Side-chain swaps in a nanobody designed against an archaeal cyclophilin-like protein

The starting design was a 120-residue nanobody (VHH) modelled against a Cyclophilin TM1367-like domain-containing protein from Archaea, of which the sequence used may be a single domain. All structures and binding effects described here were computed, and would need confirming by experiment.

Target sequence: MRTMRIRITVEGKGHATGELDDRNPESARRIYDSLPIEGRALLWMEEVYFDIPLDLDYENPSDSASPGDISYWPPGYALCIFFGSTQPYSPVNHIGRITKNLELFFSVDEGDRIIIEREE

Starting nanobody: DVQLVESGGGLVQPGGSLRLSCAASGDISGIQAVGWYRQAPGKQRELVATIFDDGRTNYADSVKGRFTISRDNAKNTVYLQMNSLRPEDTAVYYCNANALTSDGFHRSYWGQGTLVTVSS

Computed backbone of the complex, before any changes:
């Protein structure tokens, strides 16, 4: 699979780079094809999430996460970015990883505008 | 509404042990996760341990094998047993509860913190 690079901007605070992978390839492809996506940050421990306009089912779900995981959480229709040692409350479809500037997400407040777009 | 009271902090020598307690009261039936965070002066707050409502636990790499989170449901109290303490563990430790309210929102509750100083 060719690398699908993305840029994640926290408006007024900076941007990070991510790469989608093949752990959940249909989910990753559907999300990539829907970019750009934006939303307002919600925080759950050391995880940023927000709902996106996609209704995806569980594919190859995981009960665990590592710092840098980018995931889709079906119950909340949500894109998730794990930036610390937090584990998901319930299973997620991992779709990629933050590859540059993961530290940005420690500065995110609830309500911050998050923009995700393709990066070439 | 949830109220959290931490206790058990203090001054301890390197290699020593402390047990922190987080006593919860109020409408605690919806708590999905309780975490211990710490914040050293001039540093970002970091999550060090989590216990979920189903009993799963998780730890930051910096404390794995030294810290243990546990829960006593009869007392509505979450504990953090801290062993083999190091000077870099010096911080204010905060208990954090994450609940789903009856209207479906996640709510986060914080204690006032308890200071742990590890110094020779």
């Amino acid at each position: 699979m060719r690398t699908m690079r993305i840029r994640i901007t926290v408006e007024g605070k900076g941007h990070a780079t991510g790469e989608l992978d093949d752990r959940n390839p249909e989910s990753a492809r559907r999300i990539y094809d829907s970019l750009p996506i934006e939303g307002r940050a919600l925080l759950w421990m050391e995880e940023v999430y927000f709902d996106i306009p996609l209704d995806l089912d569980y594919e190859n779900p995981s009960d665990s996460a590592s710092p840098g995981d980018i995931s889709y959480w079906p119950p909340g229709y949500a894109l998730c970015i794990f930036f610390g040692s937090t584990q998901p409350y319930s299973p997620v479809n991992h779709i990629g990883r933050i590859t540059k500037n993961l530290e940005l997400f420690f500065s995110v407040d609830e309500g911050d505008r998050i923009i995700i777009e393709r990066e070439e | 509404d949830v109220q959290l009271v931490e206790s058990g902090g203090g001054l301890v020598q390197p290699g020593g042990s402390l047990r922190l307690s987080c006593a919860a009261s109020g409408d605690i039936s919806g708590i999905q996760a309780v975490g211990w965070y710490r914040q050293a002066p001039g540093k970002q707050r970091e999550l060090v341990a989590t216990i979920f409502d189903d009993g799963r636990t998780n730890y930051a790499d910096s404390v794995k094998g030294r810290f243990t989170i546990s829960r006593d449901n009869a007392k509505n109290t979450v504990y953090l047993q801290m062993n083999s303490l190091r000077p870099e563990d010096t911080a204010v430790y905060y208990c954090n509860a994450n609940a789903l309210t009856s209207d479906g929102f996640h709510r986060s509750y914080w204690g006032q913190g308890t200071l742990v100083t590890v110094s020779s």

Residues are numbered sequentially along each chain, not by an antibody scheme. The binder lay across target strand residue W44, the adjoining loop at M45 and E46, and a second loop from S85 to Y89. Its A33 (CDR1), N98 and H106 (CDR3) rested on W44, while Y37, L47 and T50 surrounded M45. CDR2 faced the second loop through F52, D53, R56 and N58, and Q32 of CDR1 touched Y89. In the framework, the backbone of L47 hydrogen-bonded to target E46 and S85, and Q44 met target F106.

1. In this binder, N98→Q/F105→K, both in CDR3, was predicted to boost binding. Glutamine, one methylene longer than asparagine, kept the contact with target W44 and also reached M45. Position 105 had no steady target contact as either residue. Elsewhere, binder Q32 gained W44 and F52 gained Y89. The added reach at 98 was a plausible cause, although neither swap was tested alone. Both were carried forward.

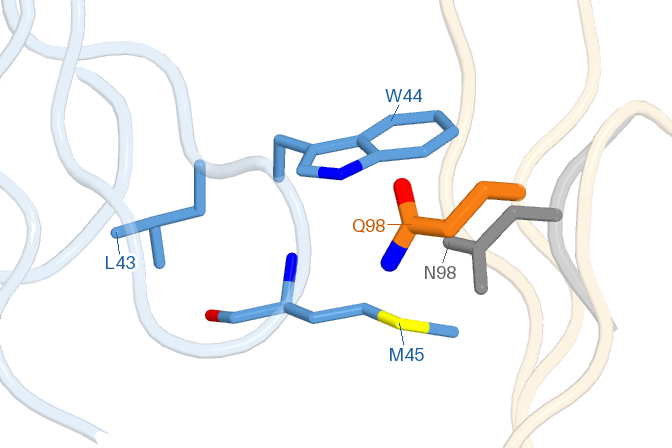
N98→Q beside target L43, W44 and M45, with the old side chain gray, the new one orange and target residues blue. Each close-up shows one of several predicted models, with close polar atoms joined by dashes; a bond that most other predictions lack is treated as absent in the text.

2. Under R56→L/Q98→N, the predicted interface became much weaker, and no reliable binding arrangement emerged. R56 in CDR2 had hydrogen-bonded to the backbone of target P88 and Y89, which a leucine side chain cannot do. Since asparagine at 98 had been workable in the starting design, the lost arginine was the likelier cause. The pair was discarded.

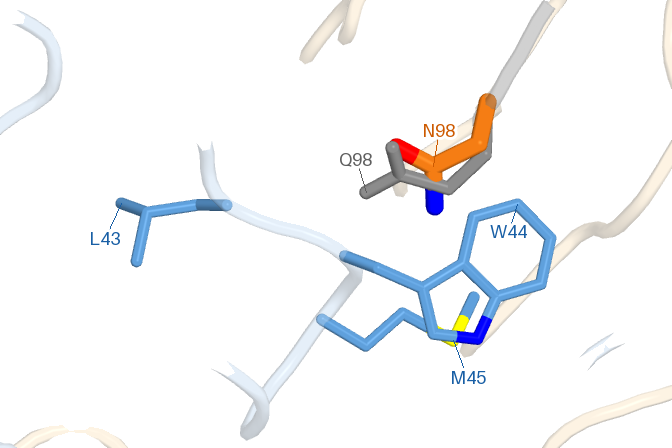
Q98→N overlaid on the earlier pose, with target L43, W44 and M45.

3. The binder bearing T50→N/N58→Y in CDR2 was predicted to engage the target far less tightly than the best design so far. T50 had rested on target M45, while N58 had bonded to the S85 backbone and lain against Q87. A more polar group beside methionine, or a large ring replacing a compact amide, could each have disturbed the fit. With no dependable model of the complex, the cause stayed open, and neither swap was kept.

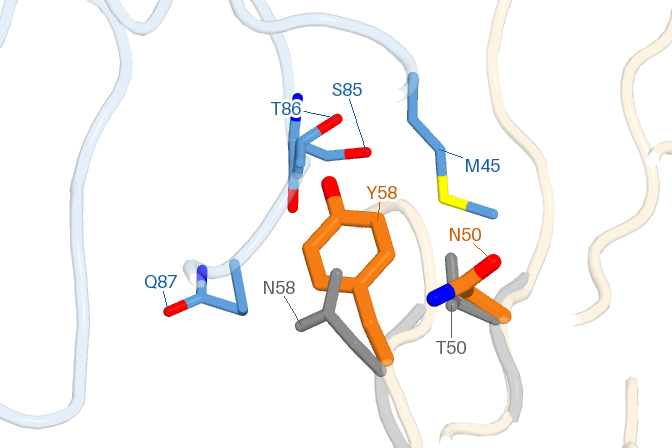
T50→N/N58→Y overlaid on the earlier pose, with target M45, S85, T86 and Q87.

4. Given D53→N in CDR2, predicted binding dropped. Aspartate had both hydrogen-bonded to target Y89 and packed against it, whereas asparagine preserved only the bond. The two are nearly the same size, so the difference may have lain in charge, a carboxylate being a stronger acceptor for a tyrosine hydroxyl than an amide. Aspartate stayed.

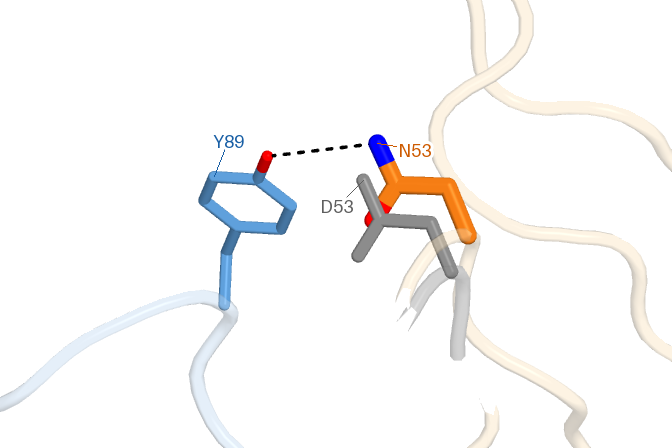
D53→N beside target Y89.

5. Carrying V34→S in CDR1, the modelled complex appeared less stable than the best design so far. Both residues only grazed target M45, so the contacts did not explain the decline. This position usually points into a nanobody's core, where a small polar residue might have supported CDR1 less well. Valine was retained.

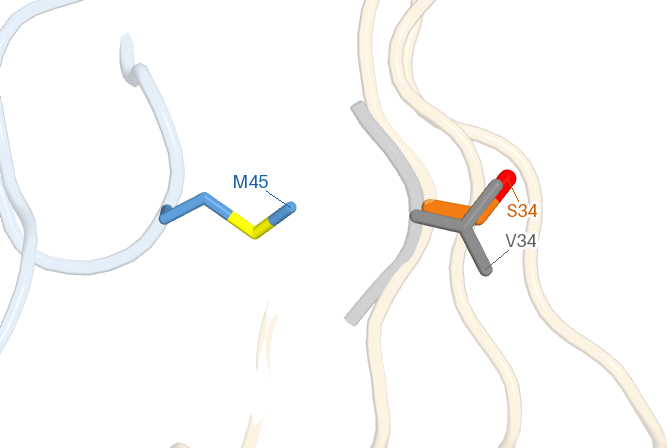
V34→S near target M45.

6. Once the binder acquired V34→F/N58→M, the complex was predicted to be much less stable, and the binder could not be placed with confidence. Methionine lacks the amide with which N58 had bonded to the target S85 backbone, and phenylalanine may have crowded the space around V34, which had scarcely met the target. Either could have been responsible, and both were set aside.

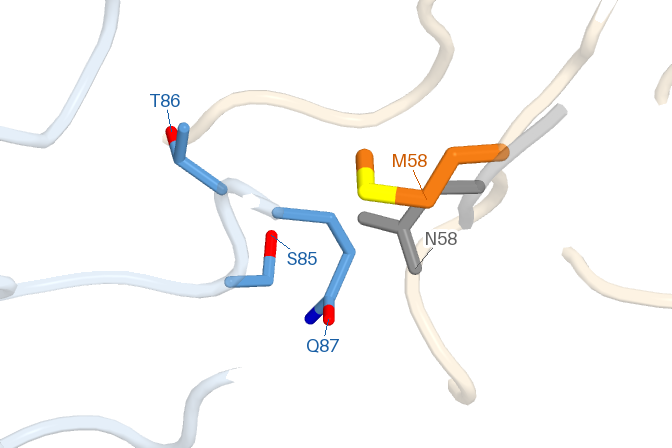
N58→M with target S85, T86 and Q87.

7. In CDR2, F52→S/R56→Q sharply reduced predicted binding and left no trustworthy pose. The ring of F52 had spanned target W44, Q87 and Y89, a surface that serine is too small to cover. Glutamine can donate hydrogen bonds, but is shorter than arginine and uncharged, and may not have reached the backbone of P88 and Y89. These possible losses could not be separated, and the design was dropped.

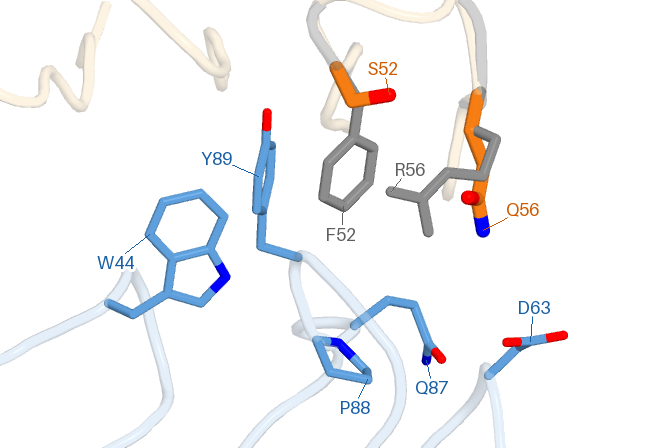
F52→S/R56→Q overlaid on the earlier pose, with target W44, Q87, P88 and Y89.

8. Under D53→F, the computed interface became far weaker, with no convincing placement of the binder. Although aromatic rings often pair well, phenylalanine could not replace the hydrogen bond to target Y89 and added considerable bulk. Together with the milder decline for asparagine, this suggested that the position favored a small, strong acceptor. D53 again remained.

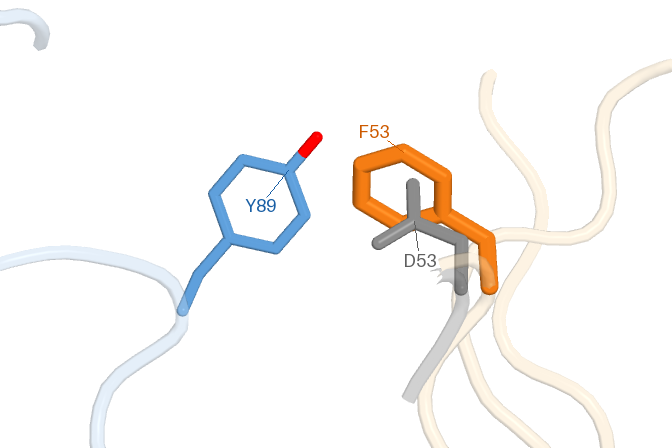
D53→F beside target Y89.

9. The binder bearing G104→N/H106→F in CDR3 was predicted to engage the target more tightly than the best design so far. G104 had made no lasting contact, but asparagine lay against target P75 and bonded to its backbone. Where H106 had touched only W44, phenylalanine nestled among W44, W73 and Y89, and its backbone bonded to Y49. A less polar ring plausibly suited this aromatic patch, though the swaps shared the credit. Binder Q32 also gained a bond to Y89 and K105 reached L42, while the contacts of Q32 with W44, L47 with T86 and F52 with Y89 lapsed. Both swaps were adopted.

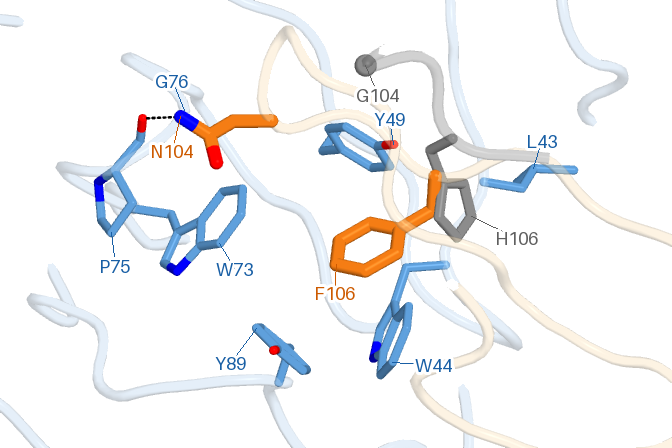
G104→N/H106→F with target W44, Y49, W73, P75 and Y89.

10. Given T50→I/F106→G, predicted binding fell steeply, and the binder took up a different pose. Glycine merely brushed target W44 and M45, where binder F106 had filled the aromatic patch. Isoleucine lay against Q87, whereas T50 had by then been only lightly touching M45. Removing the side chain at 106 probably cost packing and loosened CDR3, but the larger residue at 50 may also have shifted the binder. Neither was kept.

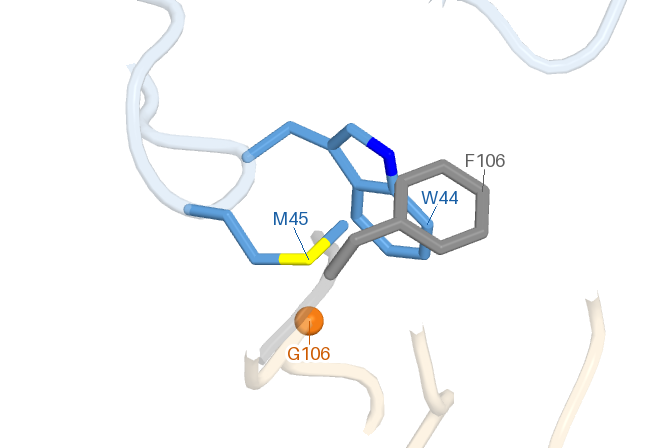
F106→G with target W44 and M45, the old binder overlaid on the new pose.

11. Carrying R56→S/L100→T, the modelled complex appeared far less stable than the best design so far and had no well-defined arrangement. Serine is much too short to reproduce the bonds from R56 to the backbone of target P88 and Y89. L100 in CDR3 had only skimmed Y89, which made the arginine the stronger suspect without proving it. The design was discarded.

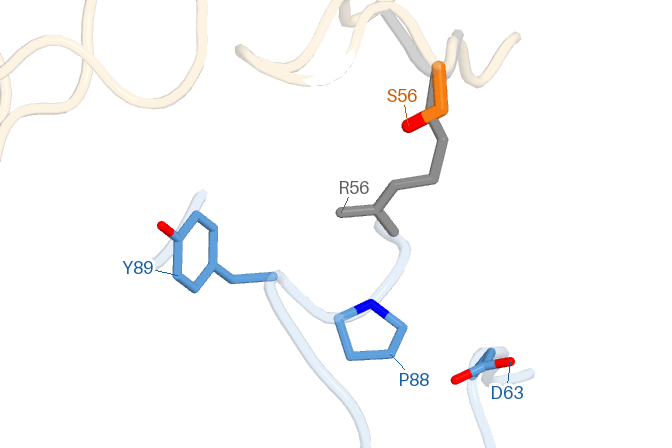
R56→S overlaid on the earlier pose, with target D63, P88 and Y89.

12. When the binder acquired F106→P, the complex was predicted to be about as stable as before. Proline gave up the contacts with target W44, W73 and Y89 and the backbone bond to Y49, packing instead against L42, L43 and Y49. Binder A33 and T50 gained M45 and L47 regained T86, while Q32 lost its bond to Y89, F52 left W44 and N104 no longer packed against P75. Gains and losses apparently balanced, so an aromatic ring was not essential here. With no clear advantage for proline, phenylalanine stayed.

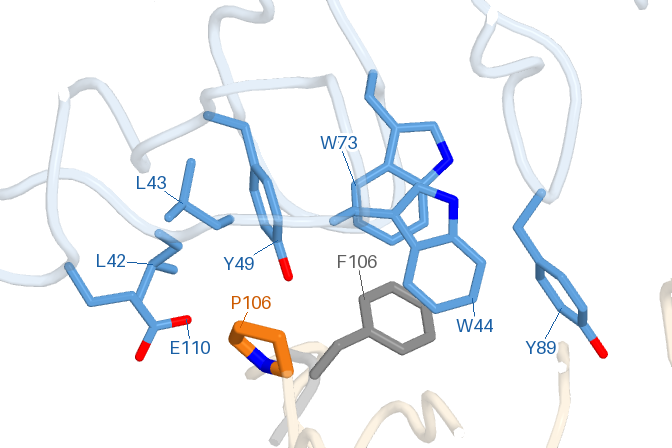
F106→P with target L42, L43, W44, Y49, W73 and Y89.

13. In CDR3, Q98→Y/K105→Y greatly reduced predicted binding, leaving the binder without a credible pose. Q98 had fitted against target W44 and M45, and K105 against L42. Because position 105 had held an aromatic residue in the starting design, crowding by the ring at 98 seemed more likely, although the surrounding loop had since changed. Neither tyrosine was retained.

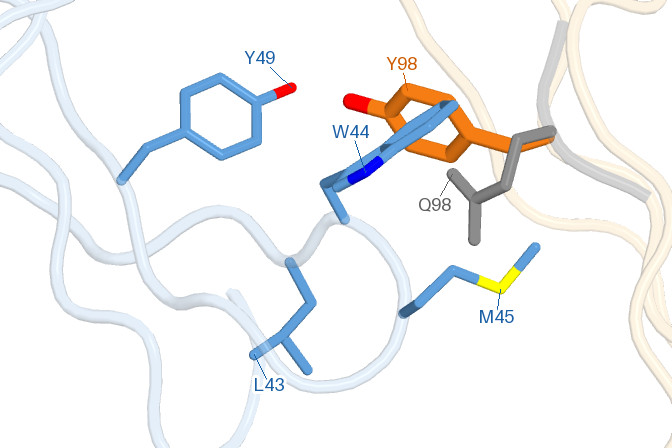
Q98→Y overlaid on the earlier pose, with target L43, W44, M45 and Y49.

14. Under F52→W/R56→T, the predicted interface weakened severely, and no dependable complex was obtained. Tryptophan may have been too large for the space F52 occupied against target W44 and Q87, while threonine lacked the reach of R56 toward the P88 and Y89 backbone. Every replacement of R56 had fared badly, though always alongside another swap. This pair was also set aside.

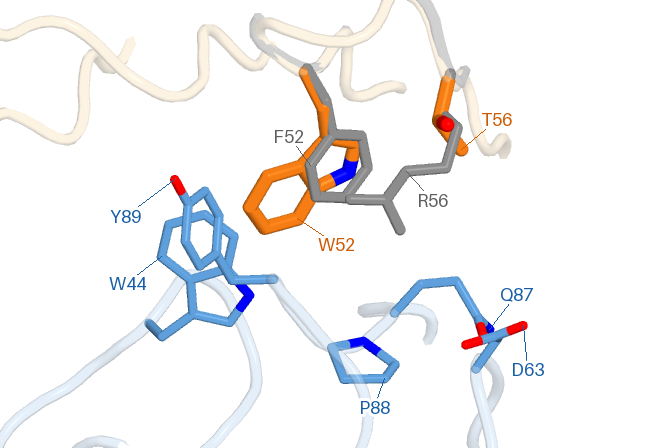
F52→W/R56→T overlaid on the earlier pose, with target W44, Q87, P88 and Y89.

15. The binder bearing G35→R in CDR1 was predicted to engage the target much less tightly than the best design so far, and its position was uncertain. Glycine had made only marginal contact with target M45, but lay among the binder residues enclosing it. A long, charged side chain probably found neither room nor a polar partner there. Glycine was kept.

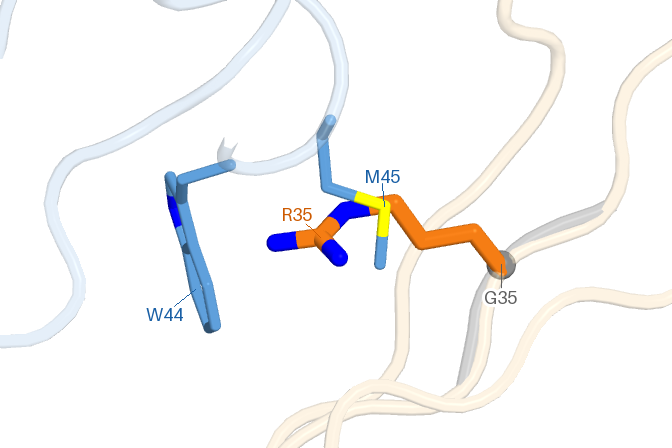
G35→R overlaid on the earlier pose, with target W44 and M45.

16. Given V34→M/Q98→I, computed binding dropped heavily, again without a reliable pose. Isoleucine branches close to the backbone and may have fitted target W44 and M45 less well than the slender glutamine, despite being more hydrophobic. Methionine lengthened a residue that had hardly touched M45, perhaps disturbing the binder's own packing. The effects were not separable, and neither swap was carried forward.

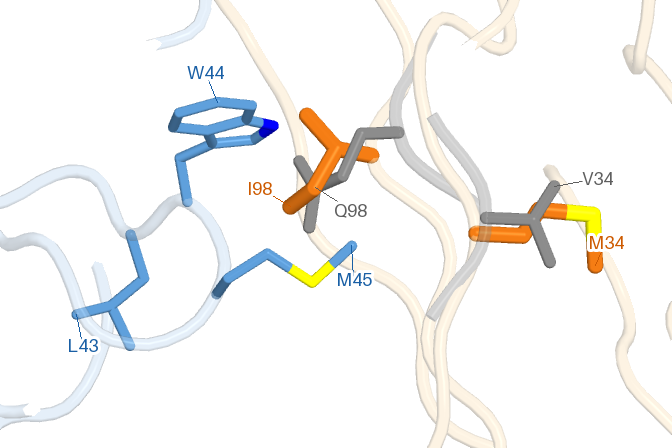
V34→M/Q98→I with target L43, W44 and M45.

17. Carrying Q32→A in CDR1, the modelled complex appeared far more stable than the best design so far. Glutamine had packed against target Y89 and hydrogen-bonded to it. Alanine surrendered that bond but touched both Y89 and W44. Meanwhile, binder D53 regained its bond to Y89, F52 returned to the same ring, and T50 settled against M45. The smaller residue probably let the surfaces close together and left Y89 free for a better partner. The swap was adopted.

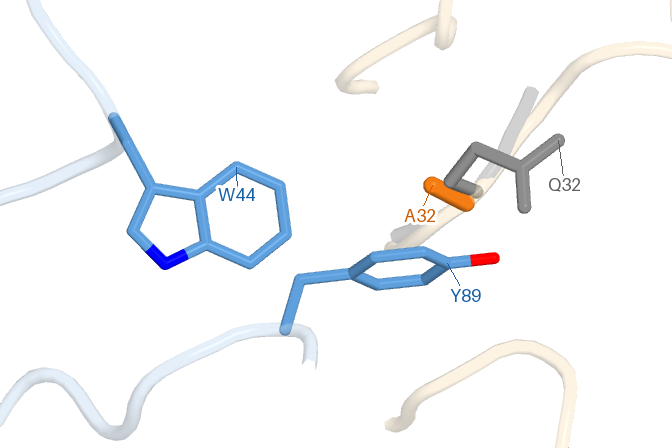
Q32→A with target W44 and Y89.

The best design overall thus combined Q32→A/N98→Q/G104→N/F105→K/H106→F. Its interface was modelled with confidence, and it was predicted to bind far better than the starting nanobody.

Final nanobody: DVQLVESGGGLVQPGGSLRLSCAASGDISGIAAVGWYRQAPGKQRELVATIFDDGRTNYADSVKGRFTISRDNAKNTVYLQMNSLRPEDTAVYYCNAQALTSDNKFRSYWGQGTLVTVSS

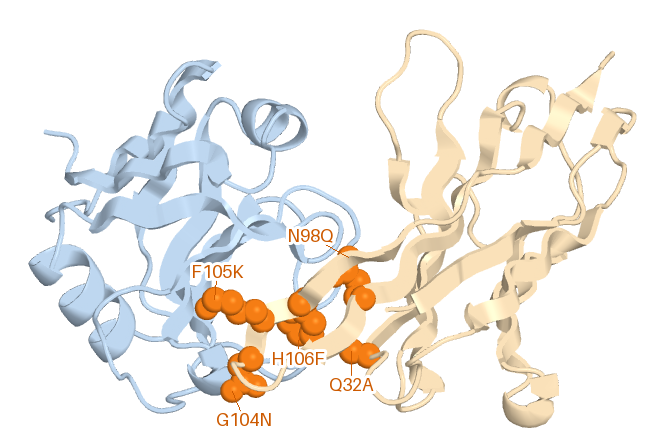
The whole final complex, with the target pale blue, the binder pale orange and side chains that differ from the start as orange spheres.

Taken together, the predictions favored a close fit around target W44, M45 and Y89. On the binder, this meant small residues at 32 and 33, glycine at 35 and valine at 34, with a slender glutamine at 98 and Y37, L47 and T50 enclosing M45. Along the S85–Y89 loop, they favored a carboxylate at 53 for Y89, phenylalanine at 52, and arginine at 56 and asparagine at 58 as donors to the backbone. In CDR3, they favored a nonpolar ring at 106, with phenylalanine and proline performing alike, and an amide at 104 reaching target P75. Support for positions 50, 52, 56, 58, 98 and 104 came only from paired swaps and was correspondingly less certain.

The predictions argued against a long, charged residue at 35, serine at 34, and a neutral or bulky substitute for D53. More tentatively, they disfavored shortening R56, placing bulky or branched residues at 98, and removing the side chain at 106. A hydrogen bond was not always worth keeping: at position 32, the target was predicted to prefer a methyl group that left room for its neighbors.